# Nanobody replacements against a DUF5675 domain-containing protein

The target is a DUF5675 domain-containing protein.

Target sequence: MWKLIRTTVSDDKKAVTGLLYLNEGFVCYTLERVGKMIPVGSYRIEVSVSPSFTKKRGKKTYLPLLYNDDVPASRGIRIHCGNTYKDSVGCVLVGMDSKPMAGTLIDSMKAEEMVTHLMNNNDGYLAIFDGAISLPSLNK

Starting nanobody, numbered sequentially along the chain: QVQLQESGGGLVQPGGSLRLSCAASGTILSIASLGWYRQAPGKERELVASIASLGYTTYAESVEGRFTISRDNVKNTLYLQMNSLKPEDTAMYYCRDRLYRSWGQGTQVTVSS

Predicted starting complex, target first:
Amino acid sequence: MWKLIRTTVSDDKKAVTGLLYLNEGFVCYTLERVGKMIPVGSYRIEVSVSPSFTKKRGKKTYLPLLYNDDVPASRGIRIHCGNTYKDSVGCVLVGMDSKPMAGTLIDSMKAEEMVTHLMNNNDGYLAIFDGAISLPSLNK
Amino acid sequence: QVQLQESGGGLVQPGGSLRLSCAASGTILSIASLGWYRQAPGKERELVASIASLGYTTYAESVEGRFTISRDNVKNTLYLQMNSLKPEDTAMYYCRDRLYRSWGQGTQVTVSS
């Protein structure tokens, strides 16, 4: 079972970093954009072709797609590489390491390749939790 | 809490080999996400190799084909086999559970003639 635990809000209050687990084992760090994050809950995982990343990269690109009744597949919320909150409008960014207070990820392409491989071979659901963190109380 | 201790560094000639060891306690190594990192003088620390809980490995481009990360779950030990060493591999090497932020003392690898 996949779990994402949100743990830290960056100094500038723009990014939330977290921890991604598979079956109690830590996999990588995550980063999401404050004000764009998908709700706490359970999401189906489907590794499929991303049209936008296929166009951007010039080759067929497979990425995990996350969806449930509240966040339909048509929203295109995926897990992919990126360094800061600016690379996300709802998608979950992944990195081999993170600087939580700076709101950045490290080696994000390596993490995307690893997570896509693991999710393609261990599909099912991702449970997303807010950890014991102080999220901004103002709606954005 | 995971406790990791590095060993196996030393002075070696170019083209030589070393095997770094990392003794672990406080976790089941087979499910941990582990990495070897290095820091050369004047540079930031970089991830050299990682091994995930299901055995998925990654390598920095500069070491791929020369270095091999592995673990022995019976001895609870992480290894880095370093072959075809180059002067550019000279650095302090650290093993790390990728979840924890603290760094140990590391083990020095020096490649010079």

All structures and binding outcomes here are computed, and none has been checked by experiment.

## 1. Arg101→Tyr

Arg101→Tyr, in the nanobody's CDR3, is expected to reduce affinity. The arginine lies against target Tyr29, forms a salt bridge with Asp97 and hydrogen-bonds to Ser98. The mutant has no reliable modelled pose, plausibly because a neutral ring cannot pair with aspartate as arginine does. The starting design remains the incumbent, the best so far.

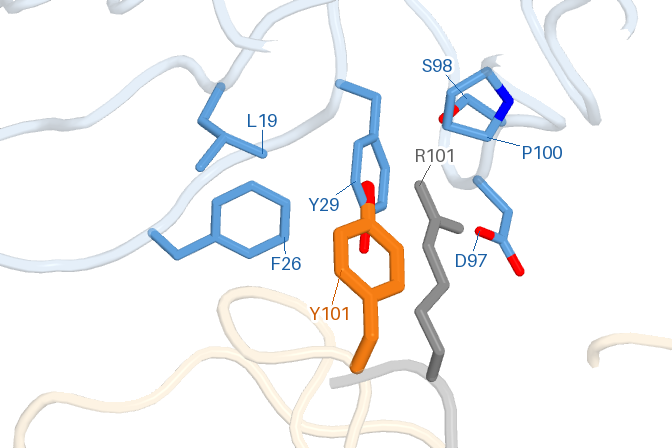
Arg101→Tyr overlaid on the earlier pose near target Tyr29, Asp97 and Ser98, with the old side chain gray, the new one orange and target residues blue. Only one of the repeated predictions is pictured each time, with dashes for its possible hydrogen bonds; the text follows the consensus of the predictions, so the two can differ.

## 2. Ser33→Asp

Computed binding goes down with Ser33→Asp in CDR1. The serine rests against target Phe26, whereas the mutant cannot be placed with confidence. A carboxylate is probably costly to bury beside an aromatic ring. Ser33 stays.

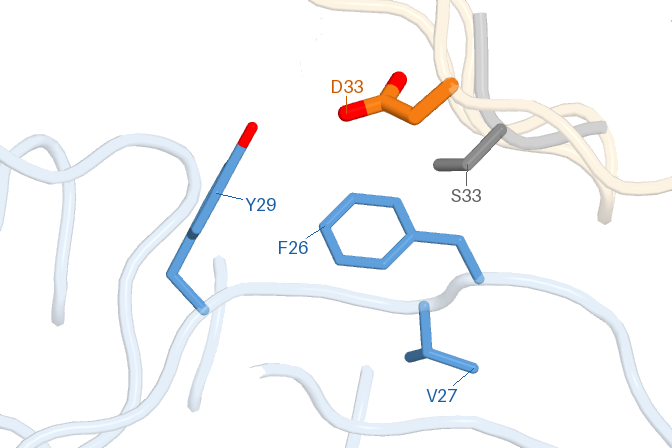
Ser33→Asp with target Phe26, Val27 and Tyr29.

## 3. Leu54→Val

The CDR2 mutant Leu54→Val outperforms the incumbent in silico. Leucine nestles against target Leu22 and Leu118, and the shorter valine only grazes them. Less hydrophobic contact does not explain an improvement, so the cause is unclear. This mutant becomes the incumbent.

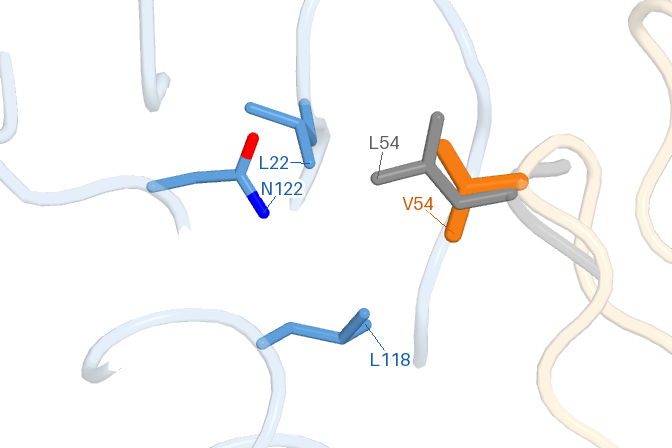
Leu54→Val with target Leu22, Leu118 and Asn122.

## 4. Ser33→Ala and Ser53→Ile

Together, Ser33→Ala in CDR1 and Ser53→Ile in CDR2 bring a large predicted loss. In the incumbent, Ser33 meets target Phe26 and Ser53 brushes Gly25; the mutant has no dependable pose. Both hydroxyls disappear and position 53 gains bulk, but this pair alone cannot show which change matters. Neither is kept.

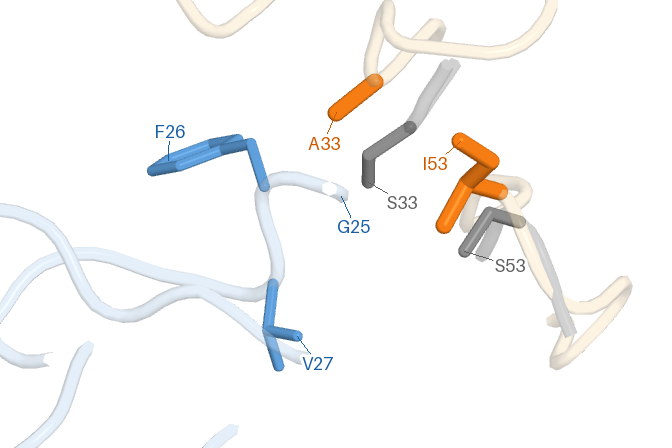
Ser33→Ala and Ser53→Ile with target Gly25, Phe26 and Val27.

## 5. Ser53→Ile

On its own, Ser53→Ile underperforms in silico. Isoleucine turns the faint contact with target Gly25 into a firm one and also reaches Leu22, so added packing need not help. The loss is smaller than in mutant 4 and a pose survives, suggesting that Ser33→Ala does further harm there. The incumbent stands.

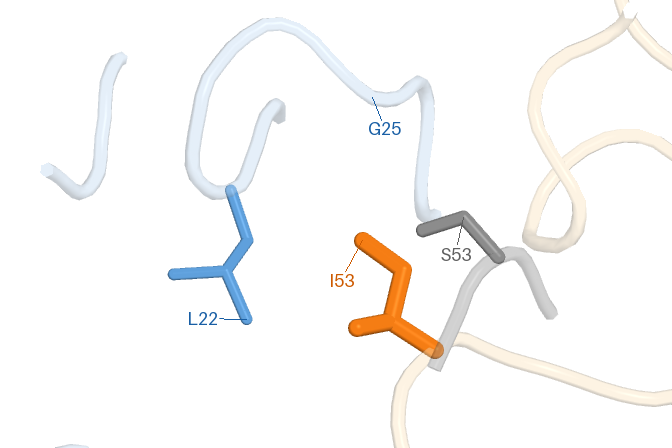
Ser53→Ile with target Leu22 and Gly25.

## 6. Ser50→Gln

Ser50→Gln in CDR2 leaves computed binding about the same. Serine scarcely reaches target Met96, while the longer glutamine settles against it. Perhaps the added contact just offsets the cost of partly burying an amide. The replacement is not adopted.

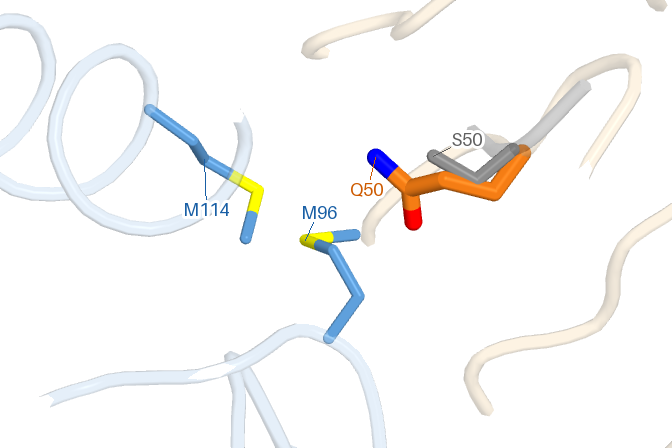
Ser50→Gln with target Met96 and Met114.

## 7. Leu34→Thr

A predicted loss follows Leu34→Thr in CDR1. Neither side chain keeps contact with the target, yet the interface shifts. Nanobody Ile31 gains a backbone hydrogen bond with target Phe26, and Ser53 closes on target Gly25. Meanwhile, nanobody Arg98 loses its contact with target Phe26 and its hydrogen bond to the Val27 backbone. Leu34 may support the loops from within, and it is retained.

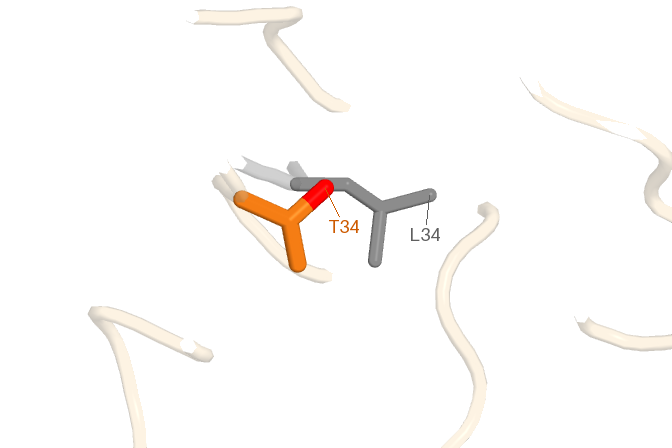
Leu34→Thr, with no target residue near enough to draw.

## 8. Ala52→Val and Gly55→Ser

The CDR2 pair Ala52→Val and Gly55→Ser is expected to enhance affinity. Ala52 has no lasting target contact, but valine reaches target Val27 and Met114, a hydrophobic patch where strand meets helix. Nanobody Ser53 now also lies against target Leu118. Position 55 stays off the target before and after. Valine's fit is an appealing explanation, though serine could help by restricting the loop, and the two effects are not separated. Both enter the new incumbent.

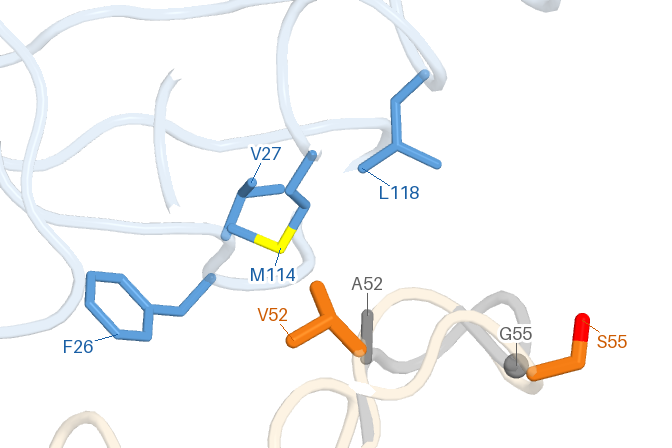
Ala52→Val and Gly55→Ser with target Phe26, Val27, Met114 and Leu118.

## 9. Arg98→Lys and Arg101→Asn

Computed binding falls sharply when CDR3 takes both Arg98→Lys and Arg101→Asn. Arg98 lies on target Phe26, donates hydrogen bonds to the backbone of Val27 and Met96, and bonds to Tyr29 through its own backbone. Arg101 engages target Tyr29, Asp97 and Ser98. No trustworthy pose remains. Lysine lacks arginine's flat, multi-donor tip and asparagine lacks its reach and charge, so either could be responsible. Both arginines stay.

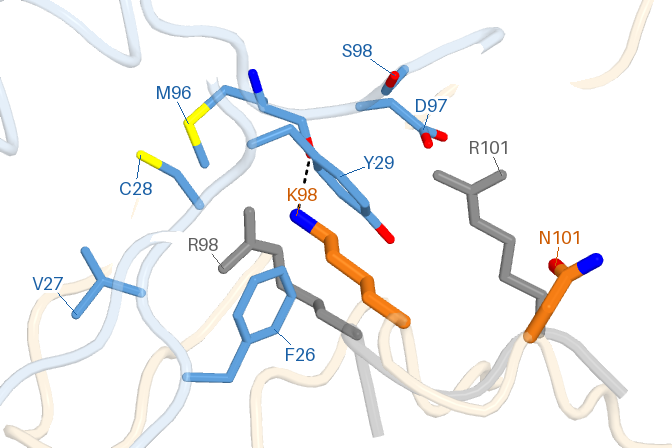
Arg98→Lys and Arg101→Asn with target Phe26, Val27, Tyr29, Met96, Asp97 and Ser98.

## 10. Val52→Ala and Tyr59→Trp

Combining Val52→Ala with Tyr59→Trp in CDR2 is expected to reduce affinity greatly. Alanine gives up target Val27 and only skims Met114, while nanobody Ser53 leaves target Leu118. Tyr59's backbone hydrogen bond to target Lys110 gives way to a glancing contact with tryptophan. The result fits a role for Val52 but does not isolate it. The incumbent is unchanged.

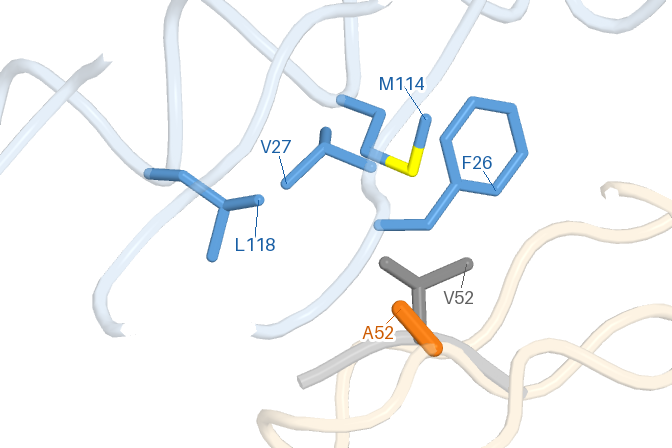
Val52→Ala with target Phe26, Val27, Met114 and Leu118.

## 11. Leu99→Tyr

Leu99→Tyr in CDR3 underperforms by a wide margin in silico. Tyrosine keeps leucine's contacts with target Leu19 and Phe26, and adds packing and a hydrogen bond with Tyr21. Elsewhere, however, nanobody Ser33 parts from target Phe26, and Ser53 from target Leu118. The larger ring may lever the other loops out of place. Leu99 is kept.

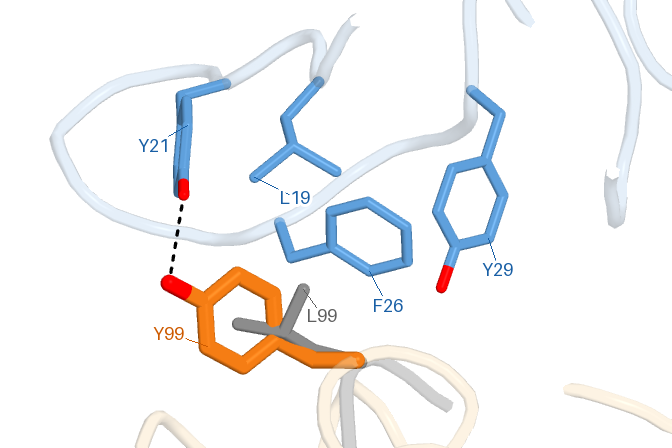
Leu99→Tyr with target Leu19, Tyr21, Phe26 and Tyr29.

## 12. Val54→Leu

Computed binding goes up with Val54→Leu, which restores the original CDR2 residue. Neither side chain now holds a steady target contact, and nanobody Arg101 loses its hydrogen bonding to target Ser98, so the contacts do not account for the gain. Since mutant 3 favored the opposite swap, the preference may depend on the neighbors, now Val52 and Ser55. This mutant takes over as incumbent.

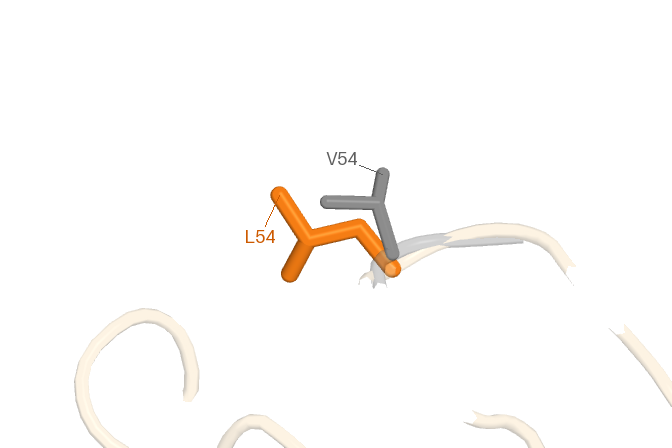
Val54→Leu, with no target residue close enough to show.

## 13. Tyr59→Gln

Tyr59→Gln in CDR2 produces a large predicted loss. The backbone hydrogen bond to target Lys110 survives, but the surroundings rearrange. Nanobody Thr58, Arg96 and Leu99 gain contacts with target Lys110, Asp97 and Tyr29, respectively. Nanobody Ala32 leaves target Gly25, and framework Glu44 and Glu64 lose their salt bridges to target Lys99 and Lys110. The tyrosine side chain may help set the binding angle, and it stays.

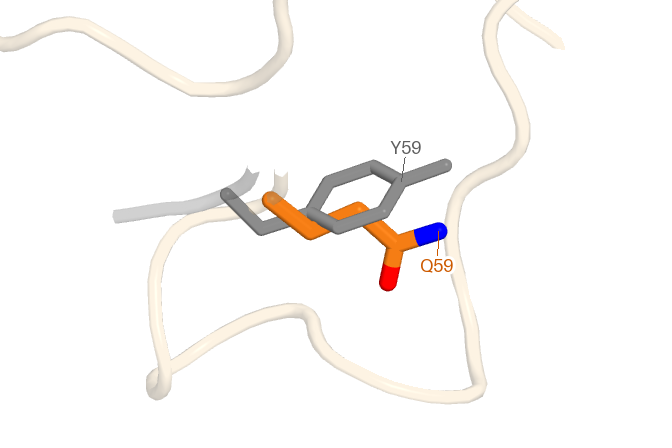
Tyr59→Gln, with no target residue within drawing range.

## 14. Ser53→Gly and Arg98→His

With Ser53→Gly in CDR2 and Arg98→His in CDR3, computed binding drops steeply. The incumbent's Ser53 touches target Leu118 and its Arg98 ties into the strands around Phe26 and Met96, but the mutant's pose is uncertain. Histidine is probably too short for arginine's hydrogen bonds, and glycine may loosen its loop. Their shares are unknown, and both are dropped.

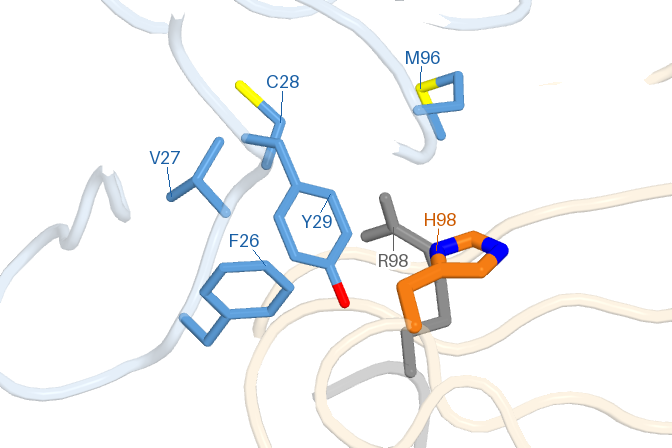
Arg98→His with target Phe26, Val27, Tyr29 and Met96.

## 15. Thr58→Leu and Leu99→Phe

The mutant carrying Thr58→Leu in CDR2 and Leu99→Phe in CDR3 strongly underperforms in silico. Threonine only brushes target Met96 and Met114, whereas leucine sits against Met96. Phenylalanine still meets target Leu19 and Phe26, and adds a backbone hydrogen bond to Tyr29. Nanobody Arg96, Arg98 and Arg101 gain contacts too, but Ala32, Ser33 and Glu44 detach from target Gly25, Phe26 and Lys99, respectively. The Ser33 loss echoes mutant 11 and hints that a ring at 99 displaces CDR1, although Leu58 may contribute. Neither replacement is carried forward.

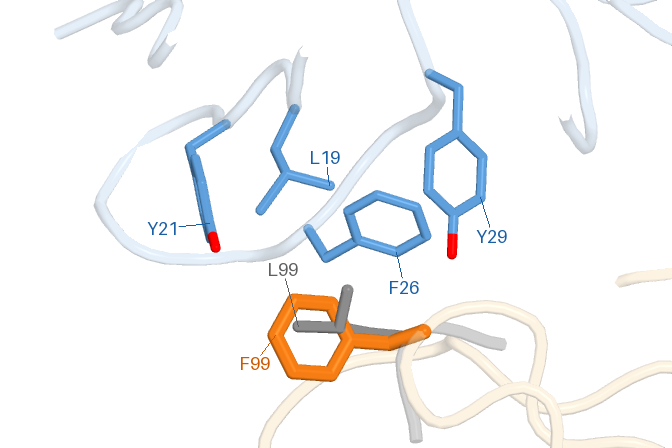
Leu99→Phe with target Leu19, Tyr21, Phe26 and Tyr29.

## 16. Ser53→Val

Ser53→Val in CDR2 is expected to reduce affinity. The side chain trades target Leu118 for Leu22. Nanobody Arg101 regains a hydrogen bond to target Ser98, but Val52, Ala32 and Glu44 lose target Val27, Gly25 and Lys99, respectively. As with isoleucine, a branched hydrophobic group reaches Leu22 without benefit, perhaps at the expense of the loop's fit. Ser53 is retained.

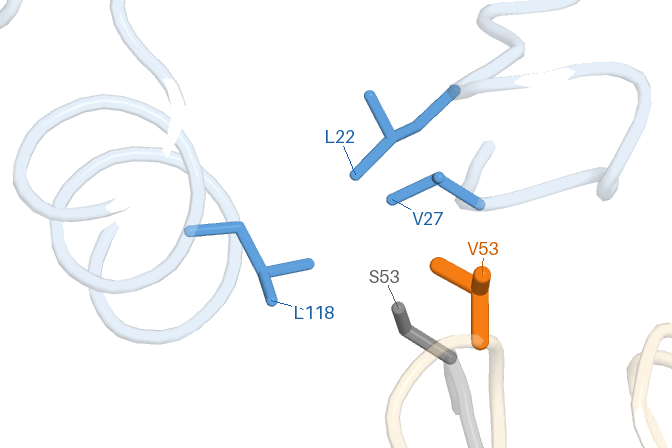
Ser53→Val with target Leu22, Val27 and Leu118.

## What this target wants from a binder

The best design overall is mutant 12: QVQLQESGGGLVQPGGSLRLSCAASGTILSIASLGWYRQAPGKERELVASIVSLSYTTYAESVEGRFTISRDNVKNTLYLQMNSLKPEDTAMYYCRDRLYRSWGQGTQVTVSS

It differs from the start only by Ala52→Val and Gly55→Ser, since position 54 has returned to leucine. Its interface is modelled with confidence, and it shows a large predicted gain over the starting nanobody.

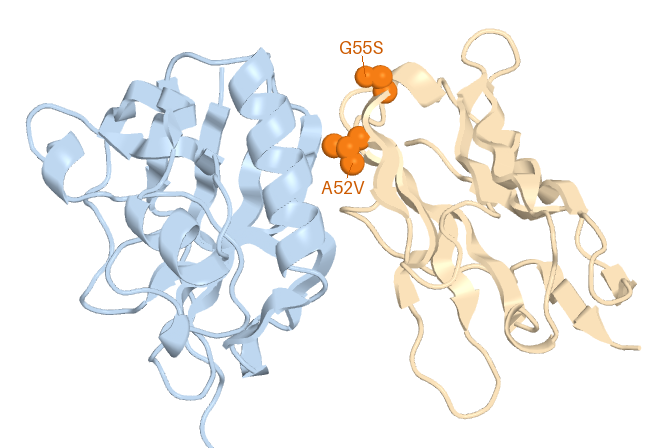
The final complex, with the target pale blue, the nanobody pale orange and side chains that differ from the start as orange spheres.

Against the target's strands, the predictions favor arginine at nanobody position 98, covering target Phe26 and bonding to the backbone of Val27 and Met96, though it is only ever replaced alongside another residue. They favor arginine at 101 opposite target Asp97 and Tyr29, leucine at 99 against target Leu19 and Phe26, and a small, neutral serine at 33 beside target Phe26.

Toward the helical side, they favor valine at 52, paired with Ser55, to reach target Val27 and Met114. Serine suits 53 beside target Leu118, and tyrosine suits 59, whose backbone bonds to target Lys110. Other contacts persist without being tested directly: nanobody Tyr56 on target Met114 and His117, Leu47 on target Met96, Ala32 on target Gly25, and Glu44 and Glu64 paired with target Lys99 and Lys110.

The predictions disfavor aspartate at 33, branched hydrophobic residues at 53, tyrosine and possibly phenylalanine at 99, and tyrosine at 101. They also disfavor threonine at 34 and glutamine at 59, both of which seem to act indirectly. Above all, they argue against gaining a local contact at the cost of the fit of the neighboring loops.